# Side chains at the interface of a minibinder and a Gene product 88 domain-containing protein

The starting design was a helical minibinder of 92 residues, modelled against a Gene product 88 domain-containing protein from Actinomycetes.

Target sequence: MNRPRKLLTQNREMKAIGVWNWTLPAWAGRLPDGRTYNTCPSAGICAQACYARHGTYTWPVVKAKHEANLTFLLDDPTGWENTMRTELAAPKFRGGWIRIHDSGDFFTDSYLTAWLRICHARPDTKFYCYTKEVDRFRRLVEPDPPRNFLWVYSYGGTQDNALDPDVDRVADVFPRQRRDRRRRMEFPR

Starting binder sequence: DSEELLRELKEALAAYQADPSSKAARDELVKVAADVAVDIIEEHPDDDDSTEDGKLLKKVSELVDEYAKNGATPEQYISLGEMGIDLLERFQ

Predicted structure:
């Protein structure tokens, strides 16, 4: 499996507002080399229905791109972190937004911690995510979050009992429907 | 945006044509063609094989996957690069 040339991509809607995406294969699956993975360990028992993808993510070339992203991260996490930092140094990312996963989640402490280091290394770029990893974020992010990192907790996972909508930024089980209707500039898709 | 990809694809194609025995140049050409296809698919999510442009996009996408897995002839790699350029020009 070949390593990706570029880690960050854009769709049309995100390009219009200057947002770039980092994407992993969603939830549970198997890589072409036979390894199993789960990028959304807190997604709950109904995850396949919630993460079913239609349209462009079913194209073989797009699927292969996402699998190559995960393979790079798993095989060489230090190399992945360095490549991401180098890619983000390009002038086009200054003042821009990075969506950290439009698919996948922060499935280990070390992976999340690597992203936090990237956020600190690129203070002129903004990062946002939706996550079901409430306990991990409580431990690793909330005590001292990077100033350029925004997160929203998504309902529908196994850690919903830890959420307090009076305190936490939260999104319902179908965040695209509500989020897309009301907050297109702040939290696109 | 697509200007950068077009330049990169032309460069990768020229590098491969200059040395078709280079595994690195071949692999780079396939990877750039893949990036072109992904970029267009993501920018045009409603396009499918119902249009001539969508048919070309589907063709390039399938060939990138096939050649990455199973290899191809030099003529096929060159054709893939040329179809990728055509895609970028059609979807500008």
């Amino acid at each position: 499996m070949n390593r990706p040339r570029k880690l960050l991509t854009q769709n049309r809607e995100m390009k219009a507002i200057g947002v770039w995406n980092w994407t992993l294969p969603a939830w549970a699956g198997r890589l072409p080399d036979g390894r199993t993975y789960n990028t959304c360990p807190s997604a709950g028992i109904c995850a396949q229905a919630c993460y079913a993808r239609h349209g462009t993510y079913t194209w073989p070339v797009v699927k292969a791109k996402h699998e190559a992203n995960l393979t790079f991260l798993l095989d060489d996490p230090t190399g992945w972190e360095n490549t991401m930092r180098t890619e983000l140094a390009a002038p086009k990312f200054r003042g821009g937004w990075i969506r950290i996963h439009d698919s996948g989640d922060f499935f280990t402490d070390s992976y999340l911690t690597a992203w936090l280091r990237i956020c600190h290394a690129r203070p002129d770029t903004k990062f946002y995510c939706y996550t079901k990893e409430v306990d991990r974020f409580r431990r690793l992010v909330e005590p001292d979050p990077p100033r350029n990192f925004l997160w929203v907790y998504s309902y529908g996972g196994t850690q919903d009992n830890a959420l307090d909508p009076d305190v936490d930024r939260v999104a319902d089980v179908f965040p695209r429907q509500r989020r897309d209707r009301r907050r297109r500039m702040e939290f696109p898709r | 945006d697509s200007e950068e990809l077009l330049r990169e694809l032309k460069e990768a194609l020229a590098a491969y044509q200059a040395d078709p025995s280079s595994k690195a140049a071949r692999d780079e050409l396939v990877k750039v063609a893949a990036d072109v296809a992904v970029d267009i698919i993501e920018e045009h999510p409603d396009d499918d094989d119902s249009t001539e442009d969508g048919k070309l996009l589907k063709k390039v996408s399938e060939l990138v996957d096939e050649y990455a897995k199973n290899g191809a002839t030099p003529e096929q790699y060159i054709s893939l690069g040329e179809m990728g350029i055509d895609l970028l020009e059609r979807f500008q």

The binder's helix 2 ran through the middle of the interface, with helices 1 and 3 contributing on either side. Acidic side chains from helices 1 and 2 met the target's basic N-terminal stretch at Arg5 and Lys6. Helices 2 and 3 covered a hydrophobic patch formed by the target's Trp59, Val61 and Val62, while the end of helix 2 lay against the target's Asn11, Arg12 and Lys15.

All structures and outcomes here came from computed predictions, not from measurement. Each trial made one or more swaps in the working design, meaning the best binder up to that point.

## Helix 2 and its neighbours

The first trial made the swap Lys31→Met in helix 2. The lysine had rested against the target's Arg5 and hydrogen-bonded to the backbone of its Arg3. After the swap, the binder was predicted to hold the target more loosely than the starting design did, so lysine stayed. Methionine lay against the target's Pro4 and Arg5, trading a hydrogen bond for nonpolar contact. The contacts alone did not explain why that trade fell short here.

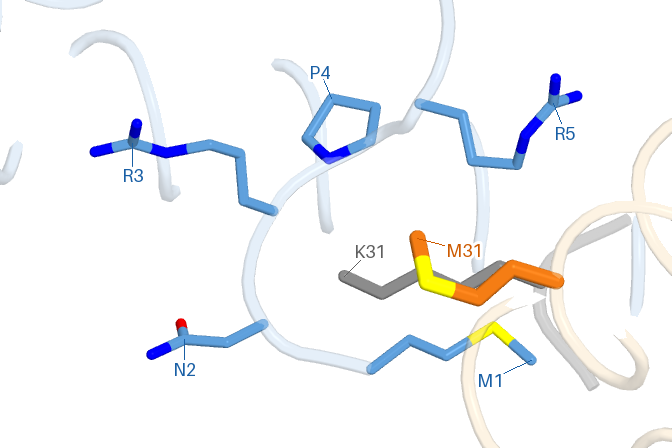
Lys31→Met beside the target's Arg3, Pro4 and Arg5, with the old side chain in gray, the new one in orange and target residues in blue. Here and below, any dashes link polar atoms that lie close in one sampled model; the text follows the consensus of the predictions, so the two can differ.

The second trial paired Glu43→Lys in helix 2 with Leu57→Phe in helix 3. Glu43 had touched the target's Arg12 and formed a salt bridge with its Lys15, while Leu57 had leaned on its Trp59. With these swaps, the binder's modelled hold loosened sharply, and both were dropped. No reliable binding arrangement emerged. Charge repulsion at the new lysine or crowding by the phenyl ring could have been responsible.

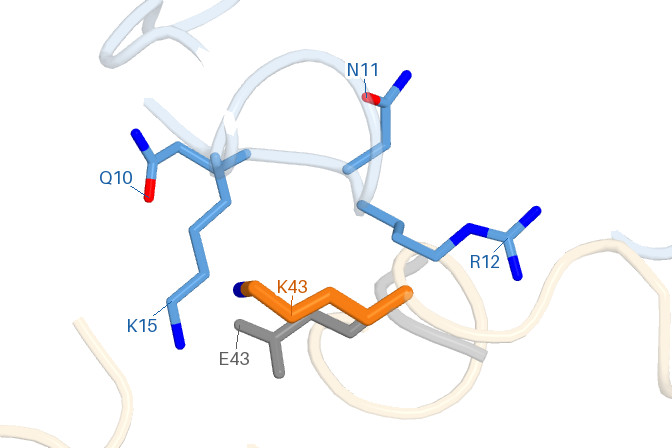
Glu43→Lys near the target's Gln10, Asn11, Arg12 and Lys15.

The third trial combined Asp39→Ser and Ile41→His, both in helix 2. Asp39 had no consistent partner, whereas Ile41 sat among the target's Thr56, Trp59 and Val62. The pair was predicted to be strongly detrimental to binding and was discarded. The variant could not be placed on the target with confidence. A polar ring in a hydrophobic site seemed the likelier cause, although the serine could not be ruled out.

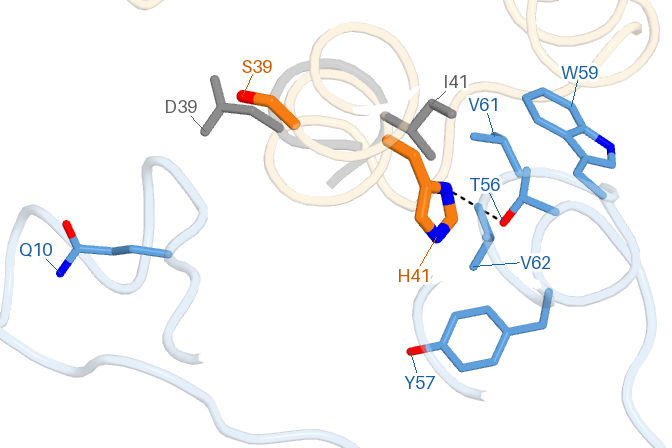
Ile41→His and Asp39→Ser, with the target's Gln10, Thr56, Trp59 and Val62.

The fourth trial made the swap Glu42→Met. The glutamate had lain against the target's Asn11, and its backbone had hydrogen-bonded to that of the target's Arg12. Upon this swap, the complex was expected to form far less readily, so Glu42 remained. The prediction left the binder's position uncertain. Methionine has the same backbone groups as glutamate, which suggested that the side chain mattered too, perhaps by suiting its polar surroundings.

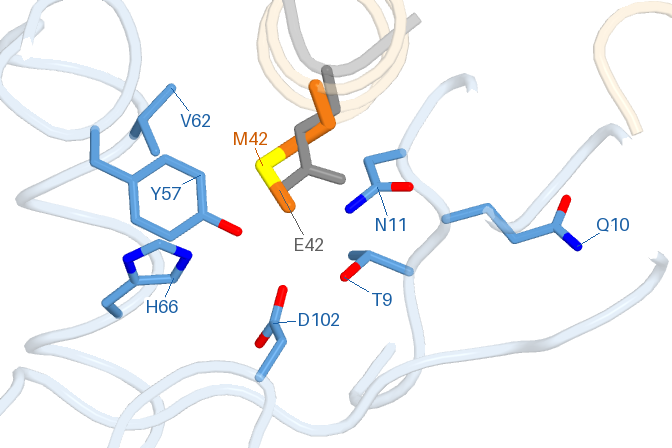
Glu42→Met among the target's Thr9, Gln10, Asn11, Tyr57 and Val62.

The fifth trial, Glu43→Ser, replaced only the glutamate beside the target's Arg12 and Lys15. Afterward, the binder was computed to grip more loosely than the working design, and the swap was left out. Serine hydrogen-bonded to the target's Lys15 but no longer touched Arg12. The binder's Asp39 took up a salt bridge to that lysine, and its Asp47 and Ser61 gained hydrogen bonds to the target's backbone, while its Lys31 lost one. Serine may have been too short for this site, and the new contacts elsewhere evidently did not compensate.

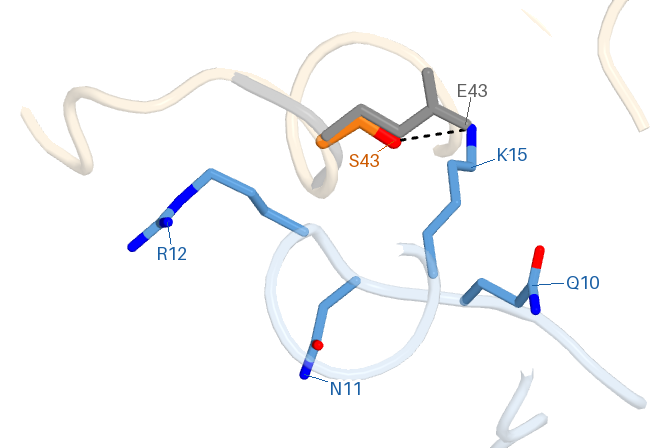
Glu43→Ser near the target's Gln10, Arg12 and Lys15.

## The acidic face of helix 1

The sixth trial introduced Glu4→Trp, where the glutamate had formed salt bridges with the target's Lys6 and Lys92. With tryptophan there, the predicted hold weakened greatly, and the working design kept Glu4. No dependable model of the complex resulted. A bulky neutral ring was probably a poor substitute for a negative charge facing lysines.

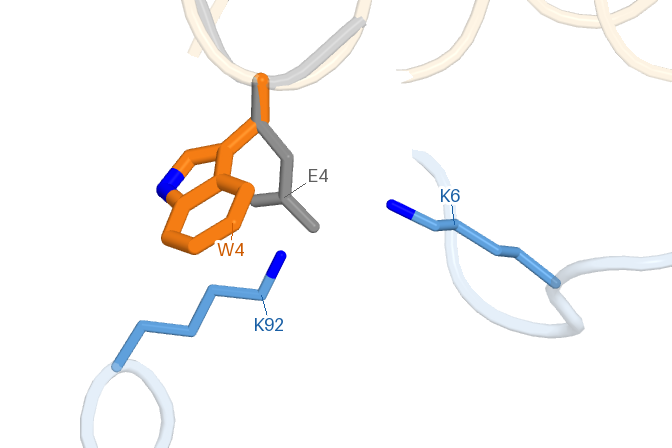
Glu4→Trp, with the variant laid onto the earlier design's pose, beside the target's Lys6 and Lys92.

The seventh trial made the swap Glu8→Val one turn along the helix, where the glutamate had paired with the target's Arg5 and Lys6. Relative to the working design, this was predicted to be very harmful to binding, and it was rejected. The binder's placement was again unresolved. Valine is short, uncharged and less suited to helices, so it likely removed an electrostatic anchor and may also have unsettled helix 1.

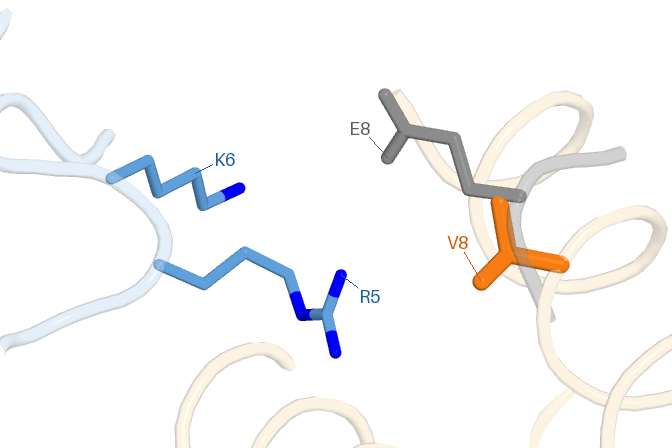
Glu8→Val beside the target's Arg5 and Lys6.

## Around the hydrophobic patch

The eighth trial placed Asp47→Val in the loop between helices 2 and 3, where the aspartate had only grazed the target's Trp59. Upon this swap, the complex was predicted to form more readily, and Val47 entered the working design. Valine made similarly faint contact with the tryptophan, but elsewhere the binder's Asp35 gained a salt bridge to the target's Lys65. The local contacts did not explain the gain, which may have arisen indirectly through the loop's shape or charge.

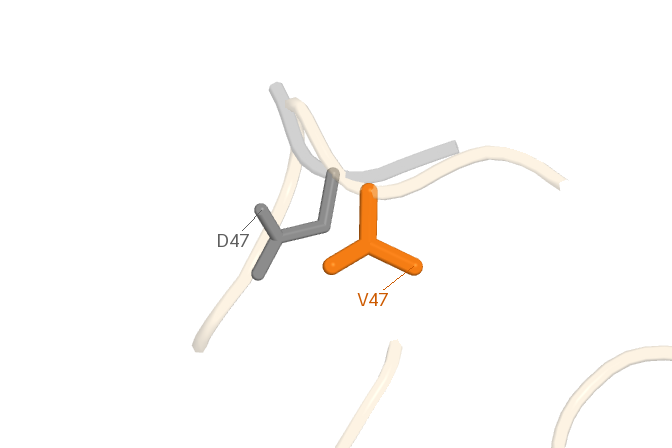
Asp47→Val, with no target residue close enough to be drawn.

The ninth trial joined Val38→Lys with Ile41→Ala in helix 2. Val38 had covered the target's Val61 and Val62, and Ile41 its Trp59 and Val62. After these swaps, the modelled binder held on far more loosely than the working design, so neither was kept. The binder shifted, leaving Lys38 against the target's Val61, and Ala41 against its Thr56 and Trp59 with a backbone hydrogen bond to the threonine. The binder's Asp39 and Glu42 found new partners, but its Glu4, Glu8 and Glu28 lost salt bridges to the target's N-terminal stretch. Adding charge and removing bulk at the hydrophobic patch probably disturbed the whole interface.

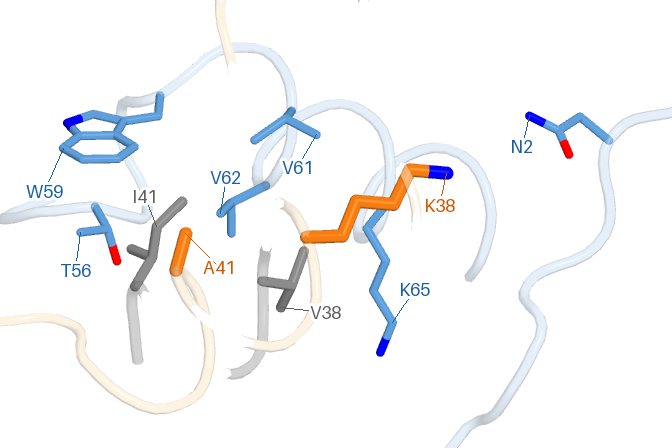
Val38→Lys and Ile41→Ala, with the target's Thr56, Trp59, Val61 and Val62.

The tenth trial combined Ile41→Leu and Glu43→Asp. In the working design, Ile41 rested on the target's Trp59 and Val62, while Glu43 only brushed its Arg12 and Lys15. With this pair, the computed hold loosened, and both swaps were set aside. Leucine retained the hydrophobic contacts and added the target's Thr56, including a backbone hydrogen bond. Aspartate lay against the target's Arg12 and bonded to its backbone, but the bridge from binder Asp35 to target Lys65 disappeared. Since both swaps preserved chemical character, altered branching or reach was a plausible cause.

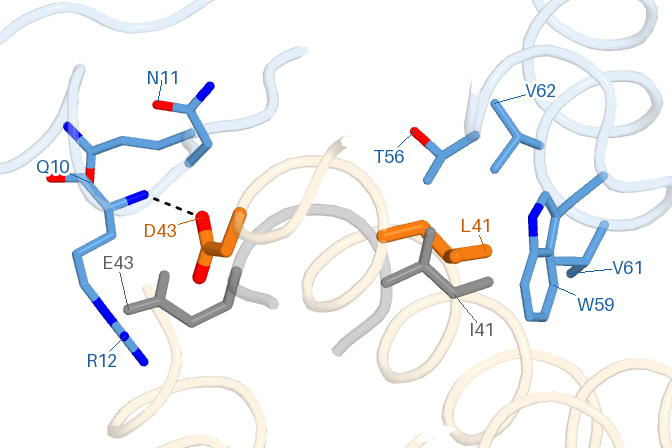
Ile41→Leu and Glu43→Asp, with the target's Arg12, Thr56, Trp59 and Val62.

## The edges of the interface

The eleventh trial made the swap Lys31→Met, now in a binder carrying Val47. The lysine still touched the target's Arg5 and bonded to the backbone of its Arg3. The swap was predicted to benefit binding, and Met31 joined the working design. Methionine lay along the target's Asn2, Pro4 and Arg5, although binder Asp35 lost its bridge to target Lys65. The added contact with Asn2 may have helped, but did not clearly explain the reversal from the first trial. The same swap could evidently rank differently in two nearly identical binders.

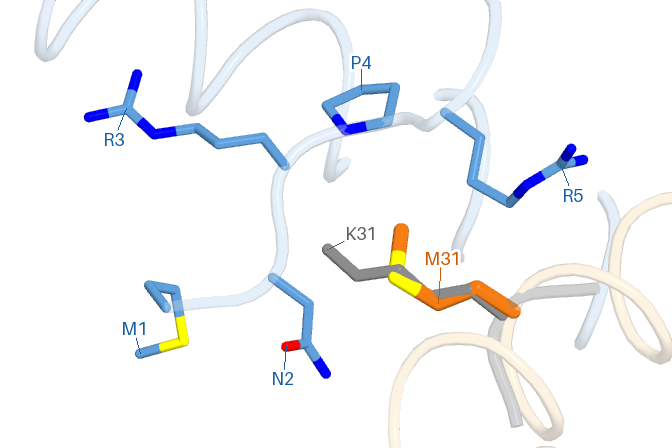
Lys31→Met beside the target's Asn2, Arg3, Pro4 and Arg5.

The twelfth trial paired Glu43→His with Lys58→Arg in helix 3. Glu43 had been resting against the target's Arg12, and Lys58 had just reached its Trp59. Upon these swaps, the complex was expected to form less readily, and the working design was unchanged. Histidine contacted the target's Arg12 and Lys15, and arginine settled against Trp59. Fuller contact did not account for the result, though making the binder less negative near a basic surface may have contributed.

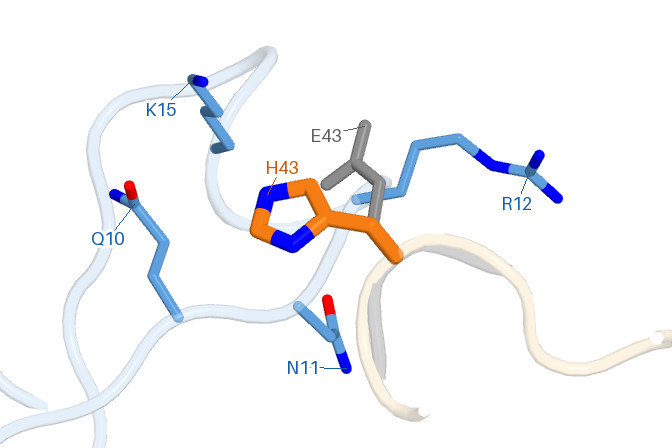
Glu43→His near the target's Gln10, Arg12 and Lys15.

The thirteenth trial paired Glu43→Gln with Asp49→Leu in the loop. Glu43 had lain against the target's Arg12, while Asp49 had made no lasting contact. After these swaps, the binder was predicted to hold the target more tightly than the working design did, and both were carried forward. Glutamine hydrogen-bonded to the backbone of the target's Gln10, and leucine came to rest on its Trp59. An amide can donate a hydrogen bond where a carboxylate cannot, and leucine suits an aromatic surface, so either swap or both could have helped.

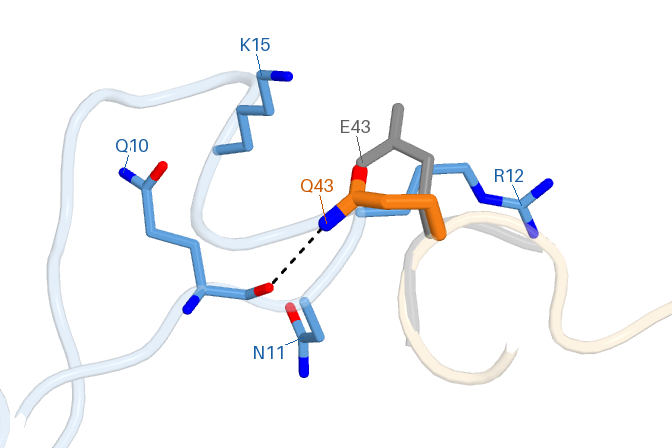
Glu43→Gln near the target's Gln10, Asn11, Arg12 and Lys15.

## Helix 3 and the target's N-terminal stretch

The fourteenth trial combined Ser61→Tyr and Ala68→Arg in helix 3. The binder's Ser61 had sat against the target's Trp59 and Val61, and Ala68 had no regular partner. With these swaps, the modelled hold slackened greatly, and both were dropped. The prediction gave no trustworthy arrangement of the two proteins. Tyrosine may have been too large for the space serine occupied, although the added positive charge could also have mattered.

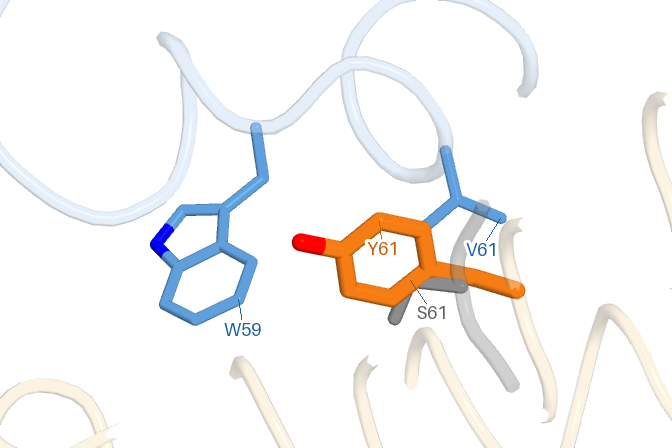
Ser61→Tyr beside the target's Trp59 and Val61.

The fifteenth trial made the swap Lys58→Gln, where the lysine had only skimmed the target's Trp59. This was predicted to be roughly neutral for binding, and the working design retained lysine. Glutamine touched the tryptophan just as lightly, suggesting that neither side chain contributed much there.

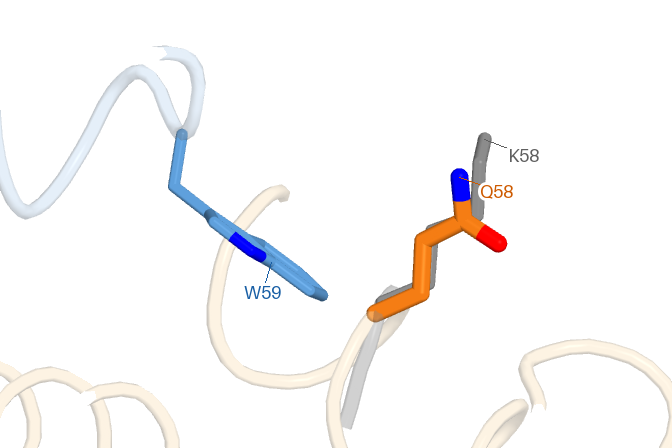
Lys58→Gln near the target's Trp59.

The sixteenth trial introduced Met31→Arg in helix 2, where methionine had lain against the target's Pro4 and Arg5. Upon this swap, the complex was computed to form less readily, so Met31 stayed. Arginine touched the target's Asn2 and Arg5 but left Pro4, and the binder's Ala37 and Ser61 lost contact with the target's Val61. The bulky guanidinium group may have nudged the binder away from part of the hydrophobic patch.

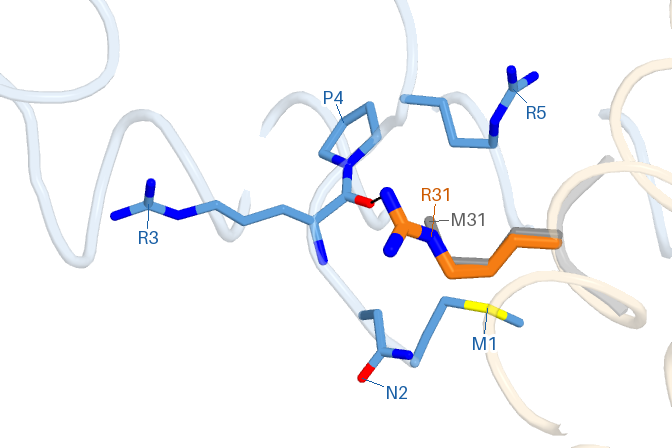
Met31→Arg beside the target's Asn2, Pro4 and Arg5.

## The whole interface

The best design came from the thirteenth trial and carried Lys31→Met, Glu43→Gln, Asp47→Val and Asp49→Leu. It was predicted to bind far better than the start, with a confidently modelled interface in which its loop also met the target's Arg12, through contact at Pro45 and a salt bridge from Asp46.

Final binder sequence: DSEELLRELKEALAAYQADPSSKAARDELVMVAADVAVDIIEQHPDVDLSTEDGKLLKKVSELVDEYAKNGATPEQYISLGEMGIDLLERFQ

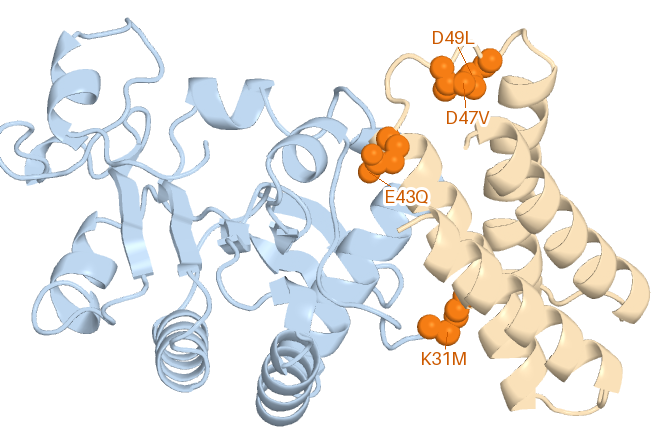
The whole final complex, with the target in pale blue, the binder in pale orange and side chains that differ from the start as orange spheres.

The predictions favored acidic side chains facing the target's Arg5 and Lys6, supplied by the binder's Glu4, Glu8, Glu28 and Asp35, though only the first two were varied. Over the target's Trp59, Val61 and Val62, they favored the binder's aliphatic Ala37, Val38, Ile41 and Leu57 beside a small Ser61. Along the target's Gln10 to Arg12, they favored long polar residues, Glu42 and Gln43, with the glutamine tested only alongside Leu49. The binder's loop did better with Val47, and Met31 was preferred only once that valine was present.

The predictions argued against removing the acids at binder positions 4, 8 and 42, and against serine at 43 or arginine at 31. Paired swaps also suggested avoiding charged, polar-ring or bulky aromatic side chains in the middle of the hydrophobic contact.